# Side-chain swaps in a minibinder against a Bacteroidia HTH protein

The target is a DNA-binding helix-turn-helix (HTH) domain-containing protein from Bacteroidia, possibly represented here by a single domain.

Target sequence: MKYRTMNRKELAMELDISTSTLWRRMKKLDPVFLEHIKGHSLLLENEVKFIHENVEWRAKWEIGILDRK

The starting design is a 92-residue minibinder: SEKEEIRMMKSVVPDKNSPEGQKDLTKLAEIALKEAGSENLDEVTEYAEKKLGKIFVRVYSELSDKELEEKMDDFFSALRTRIALILLRRNQ

Co-folded model of the target and the binder:
């Protein structure tokens, strides 16, 4: 719930994934966000929050829309 | 209007990374934020899924279930992250 400034290695450890897995998952994030953090060694609290909230999110439409056949 | 939202959806879905796709993605995210009346990411995302999901299925009704699932996931993931980006910038 509470987020803090950290580097990508620390974030991967917090998410319990490898740094290469984090990189692959982050590629799906918004390109504007990715450009903003490009080249930065540290991710700020709000950037860490953004990644936590979005990196593994999946659409729920399939439960409601496609499941009704 | 629904007509304009369909135009924006058709701009984003084939190439969300194009300049036009990026601009229309932002417009759709702004509409979702305004209409949902919330700054909670999950609430706005759920609102957008319910509203635009029905439209999406109608617009792309000729796709196989597999292709539709893939395009909807891609579209709504992009929309959610653009909503999140807008919210993030408001809090800076």

The site spans helical target residues, including V32, F33, H36, F50, E53 and N54, and loop residues, including D30, W57 to W61 and G64 to R68. The binder faces it mainly with helices 3 and 4.

All complexes are modeled, and all binding outcomes are predictions rather than measurements. Each mutant carries swaps in the binder and is compared with the parent, the best design up to that point.

## 1. T45S+T81V

T45 in helix 3 rests against target W57, and T81 in helix 4 against target N54. Following T45S+T81V, the target is predicted to be bound far worse than by the parent. The mutant has no reliable docked arrangement. Losing a methyl group at 45 or a hydroxyl at 81 could matter, but this pair cannot separate the two.

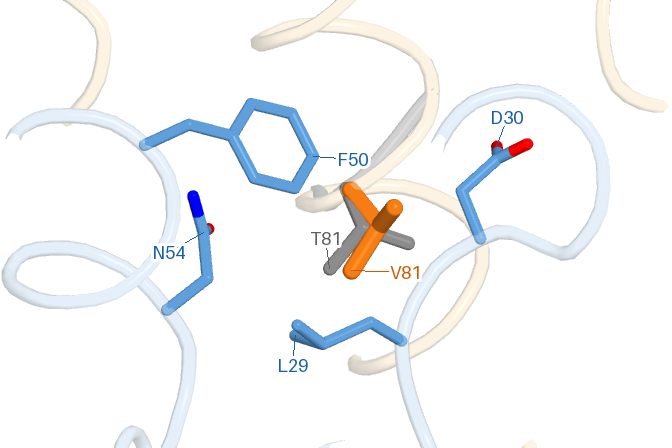
T81V overlaid on the parent's pose, with the old side chain gray, the new one orange and target L29, D30, F50 and N54 blue. The close-ups each come from a single predicted structure, whose polar contacts are dashed; the text follows the consensus of the predictions, so the two can differ.

## 2. E49Y

E49 in helix 3 lies against target W57 and hydrogen-bonds to the backbone of target K60. After E49Y, the binder is expected to bind more loosely. Its placement is uncertain, but the rigid tyrosine ring may fit poorly where a flexible chain sat.

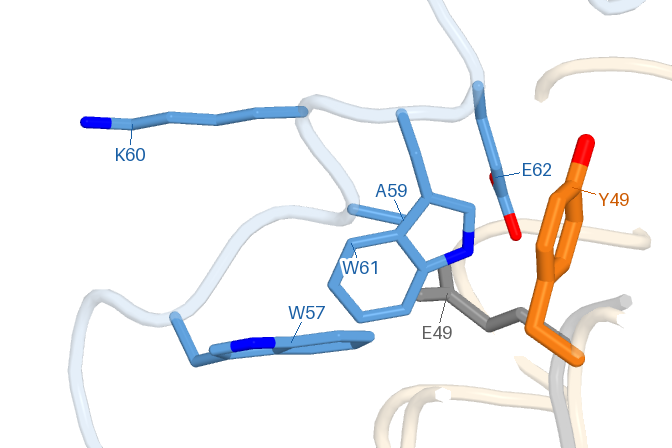
E49Y with target W57, A59, K60, W61 and E62.

## 3. V57T+E69L

V57 in helix 3 touches target I65, while E69 in helix 4 touches target L66 and sits near the like-charged target E62. The computed effect of V57T+E69L is negative for binding. No dependable complex emerges. Any relief of charge repulsion may be outweighed by placing a hydroxyl beside nonpolar target I65, although either swap could be responsible.

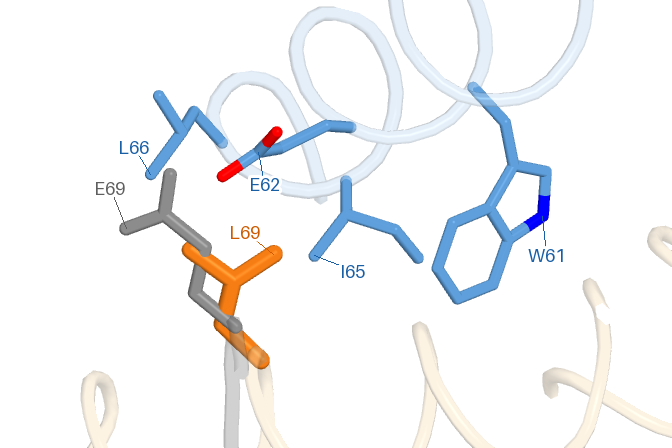
E69L with target W61, E62, I65 and L66.

## 4. R80T

R80 in helix 4 lies along target W57 and hydrogen-bonds to target N54 and the backbone of target E53. For R80T, the predicted verdict is a severely impaired binder. The model cannot place it reliably. Threonine is probably too short to replace arginine's combination of packing and hydrogen bonding.

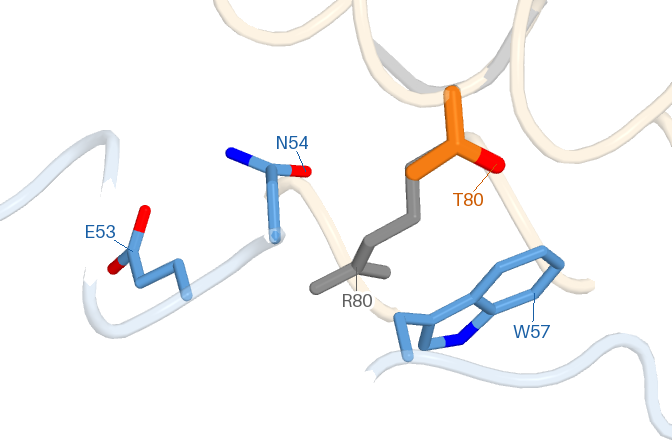
R80T overlaid on the parent's pose, with target E53, N54 and W57.

## 5. K54L

K54 in helix 3 makes no persistent contact with the target. Following K54L, the target is predicted to be bound much more weakly than by the parent. The mutant lacks a well-defined binding position, and the parent's contacts do not explain the loss.

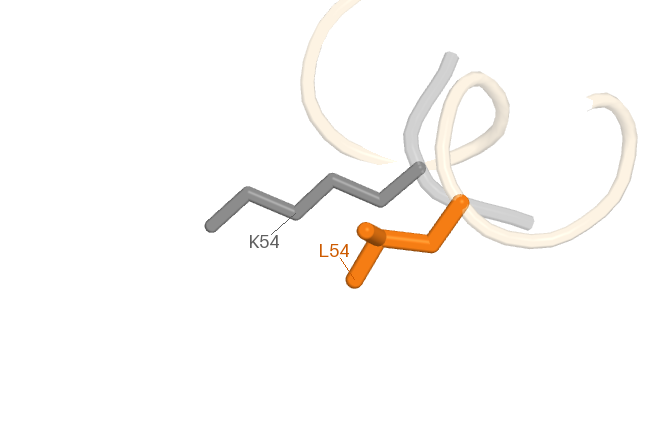
K54L overlaid on the parent's pose, with no target residue near enough to draw.

## 6. G53V+Q92H

G53 in helix 3 grazes target I65, and the C-terminal Q92 grazes target H36 and N46. After G53V+Q92H, looser binding is expected. The docking is unresolved. Valine might crowd a space that glycine leaves open, but the histidine could also contribute.

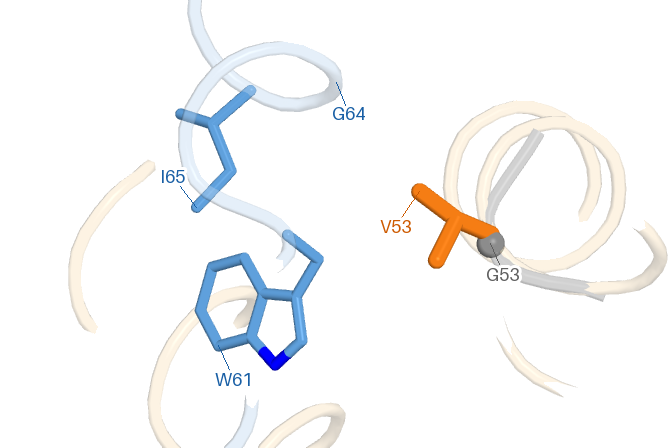
G53V with target W61, G64 and I65.

## 7. E49M

The parent is still the starting design, in which E49 contacts target W57 and the backbone of target K60. The computed effect of E49M is positive for binding, and this mutant becomes the parent.

M49 gives up the hydrogen bond and nestles against target W57, A59 and W61. A flexible nonpolar chain probably fits between these tryptophans better than charged glutamate or rigid tyrosine. Elsewhere, binder K16 and Q22 reach target P31, and binder D73 forms a salt bridge with target K28. Binder L41 and V57 lose contact with target E53 and I65, respectively, and binder E69 no longer sits close to target E62.

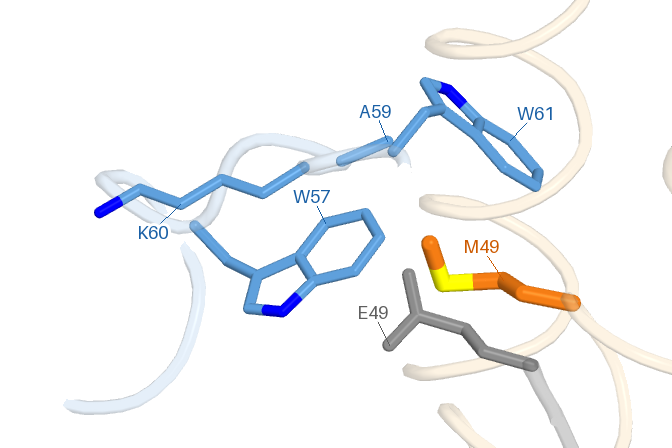
E49M with target W57, A59, K60 and W61.

## 8. L63M+R80K

L63, in a binder loop, hydrogen-bonds through its backbone to target R68. Binder R80 bonds to target N54 and lies against target W57. L63M+R80K is predicted to give a greatly impaired binder, with no trustworthy placement. Lysine keeps the charge but lacks arginine's flat, hydrogen-bonding guanidinium group. A need for that group would also fit R80T, although L63M cannot be excluded as a cause.

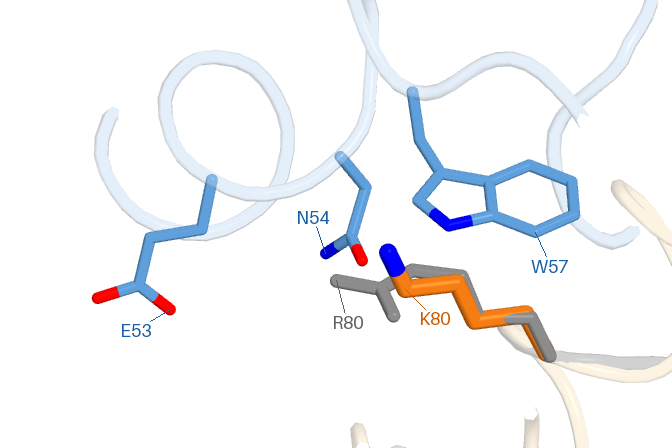
R80K overlaid on the parent's pose, with target E53, N54 and W57.

## 9. L88F

L88 in helix 4 touches target F33 and N46 in the starting design but has no stable contact in the current parent. Following L88F, the target is predicted to be bound far better, and the swap joins E49M in the parent.

F88 meets target F33, H36, N46, E47 and F50. The larger ring probably fills a partly aromatic patch that leucine reaches poorly. Binder L41 and V57 regain target E53 and I65, and binder K54 hydrogen-bonds to the backbone of target G64. Binder K16 and Q22 leave target P31, and binder L68 leaves target R68.

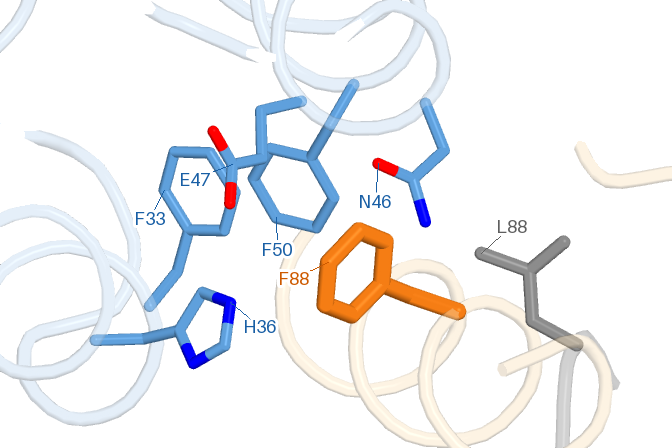
L88F with target F33, H36, N46, E47 and F50.

## 10. R89E

R89 in helix 4 only brushes target V32. After R89E, the binder is expected to bind about as before, and the parent is retained. E89 is just as peripheral, which may explain why charge reversal is tolerated. The bond from binder K54 to target G64 disappears without evident cost.

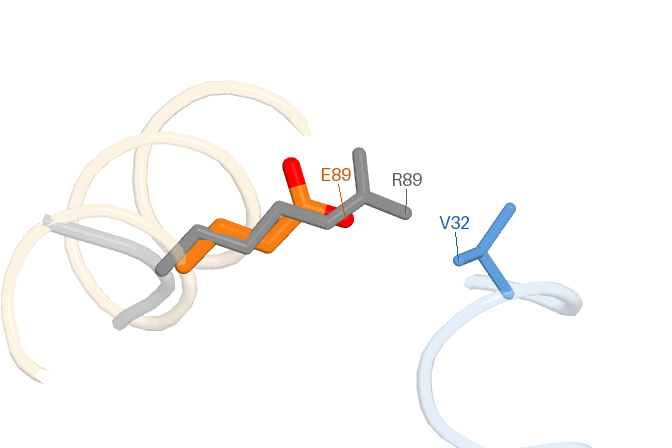
R89E with target V32.

## 11. D73H

D73 in helix 4 now forms a salt bridge with target R58 and a hydrogen bond to the backbone of target A59. The computed effect of D73H is negative for binding. H73 touches both residues but makes neither polar interaction, and a new contact between binder S61 and target R68 apparently fails to compensate. A carboxylate seems better matched to this spot.

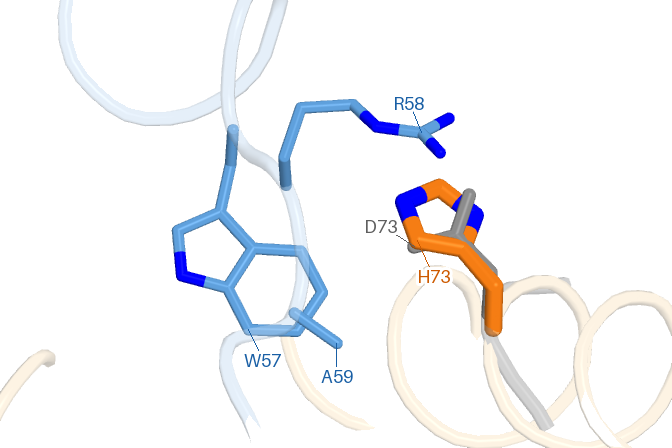
D73H with target W57, R58 and A59.

## 12. T45I

T45 in helix 3 sits against target W57. For T45I, the predicted verdict is a strongly impaired binder. I45 still touches the tryptophan, but binder L41 loses target E53, and binder D73 loses its bond to target A59. The bulkier side chain may push neighboring parts of the interface apart.

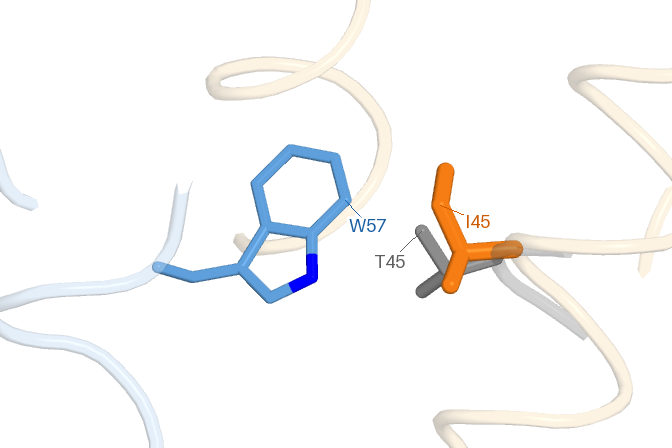
T45I with target W57.

## 13. V57I+L85K

V57 in helix 3 contacts target I65, L66 and R68, while L85 in helix 4 covers target D30, V32 and F33. Following V57I+L85K, the target is predicted to be bound far worse than by the parent. No convincing complex forms in the model. Placing lysine's charge against target V32 and F33 is a plausible cause, but crowding by isoleucine is also possible.

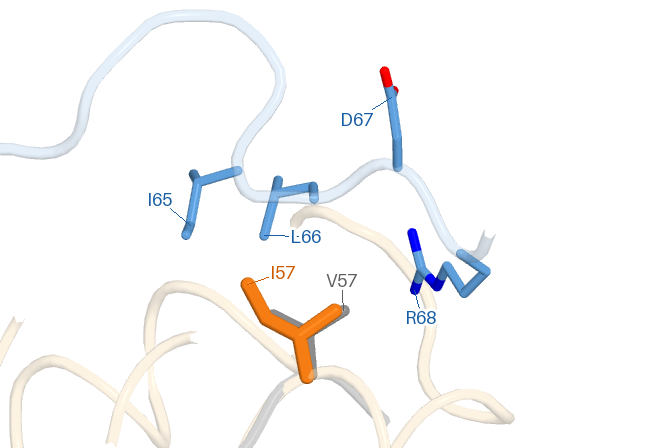
V57I overlaid on the parent's pose, with target I65, L66, D67 and R68.

## 14. T81Q+R89Q

In helix 4, T81 touches target N54 and R89 skims target V32. After T81Q+R89Q, the binder is expected to bind more tightly, and both swaps enter the parent.

Q81 keeps target N54, reaches target L29 and hydrogen-bonds to the backbone of target D30, while Q89 stays marginal. Binder L85 and F88 lose contact with target D30 and F50, respectively. The longer polar reach of Q81 is a plausible source of the gain, but neither swap is tested alone.

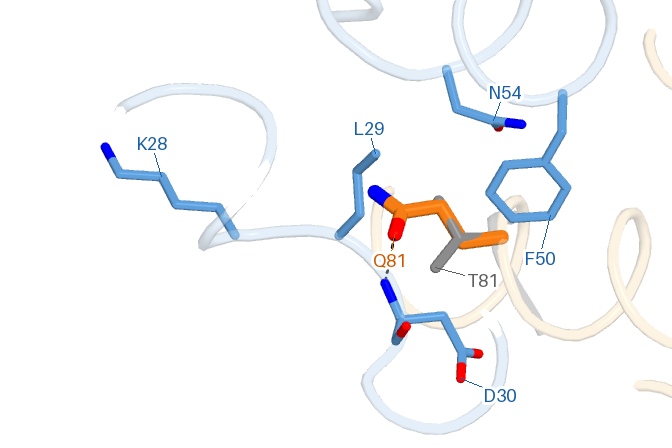
T81Q with target K28, L29, D30, F50 and N54.

## 15. M72L

M72 in helix 4 leans on target W61. The computed effect of M72L is essentially flat for binding, so the parent keeps methionine. Leucine preserves the contact, suggesting that either medium-sized nonpolar side chain serves here.

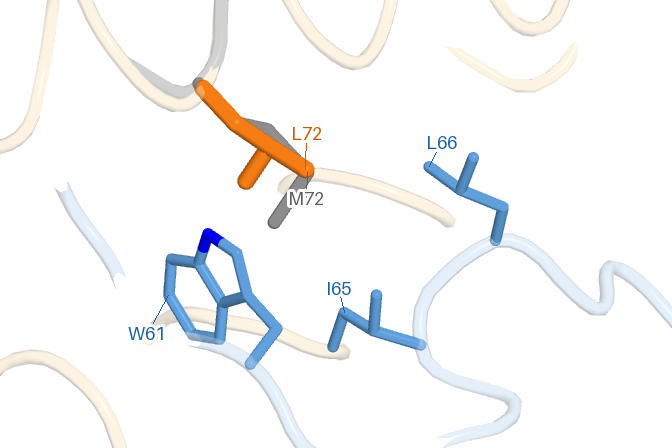
M72L with target W61, I65 and L66.

## 16. T45S

Binder T45 still rests on target W57. T45S is predicted to give a roughly equivalent binder and is not carried forward. S45 only grazes the tryptophan, and binder F76 loses its contact with it. Together with T45I, this suggests that the position tolerates shrinking better than growth. It also points toward T81V as the liability in mutant 1, although the parents differ.

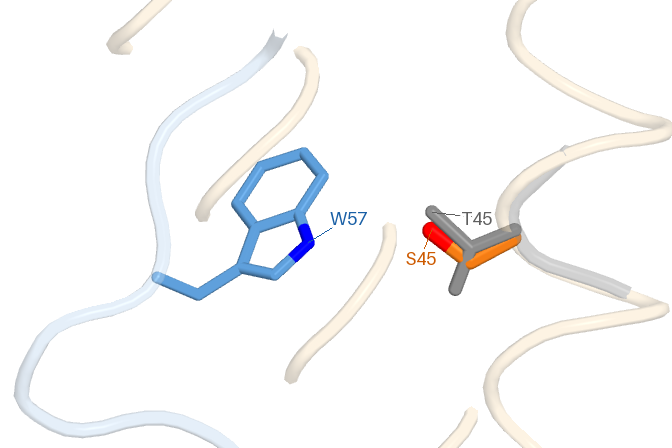
T45S with target W57.

## What the target wants from a binder

The best design is E49M+T81Q+L88F+R89Q. It is predicted to bind far better than the starting design, with a confidently modeled interface.

Final sequence: SEKEEIRMMKSVVPDKNSPEGQKDLTKLAEIALKEAGSENLDEVTEYAMKKLGKIFVRVYSELSDKELEEKMDDFFSALRQRIALILFQRNQ

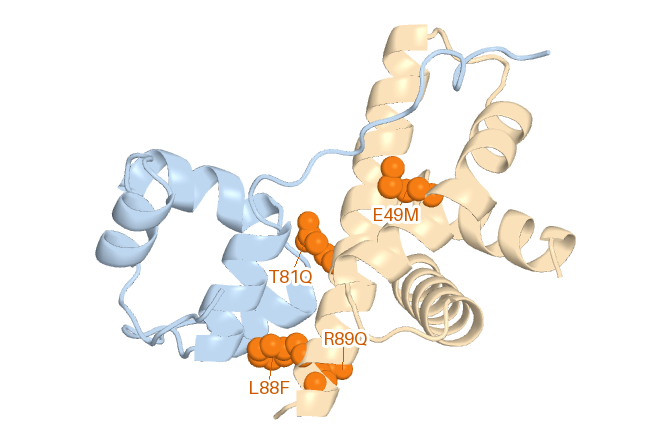
The final complex, with the target pale blue, the binder pale orange and the side chains of E49M, T81Q, L88F and R89Q as orange spheres.

The predictions favor nonpolar cover for two aromatic regions. Target W57 and W61 suit a flexible methionine at binder position 49, supported by F76, methionine or leucine at 72, and a small threonine or serine at 45. The region around target F33 suits phenylalanine at binder position 88, with leucine retained at 85.

The favored polar residues on the binder are R80 for target E53 and N54, D73 for target R58 and A59, and probably Q81 for the backbone of target D30. Binder V57 and the backbone of the following loop hold the target's I65 to R68 stretch, while binder position 89 appears permissive.

The predictions disfavor isoleucine at binder position 45, tyrosine at 49, leucine at 54, histidine at 73 and threonine at 80. Lysine at 80 or 85 and valine at 81 are also suspect, though that evidence comes only from paired swaps.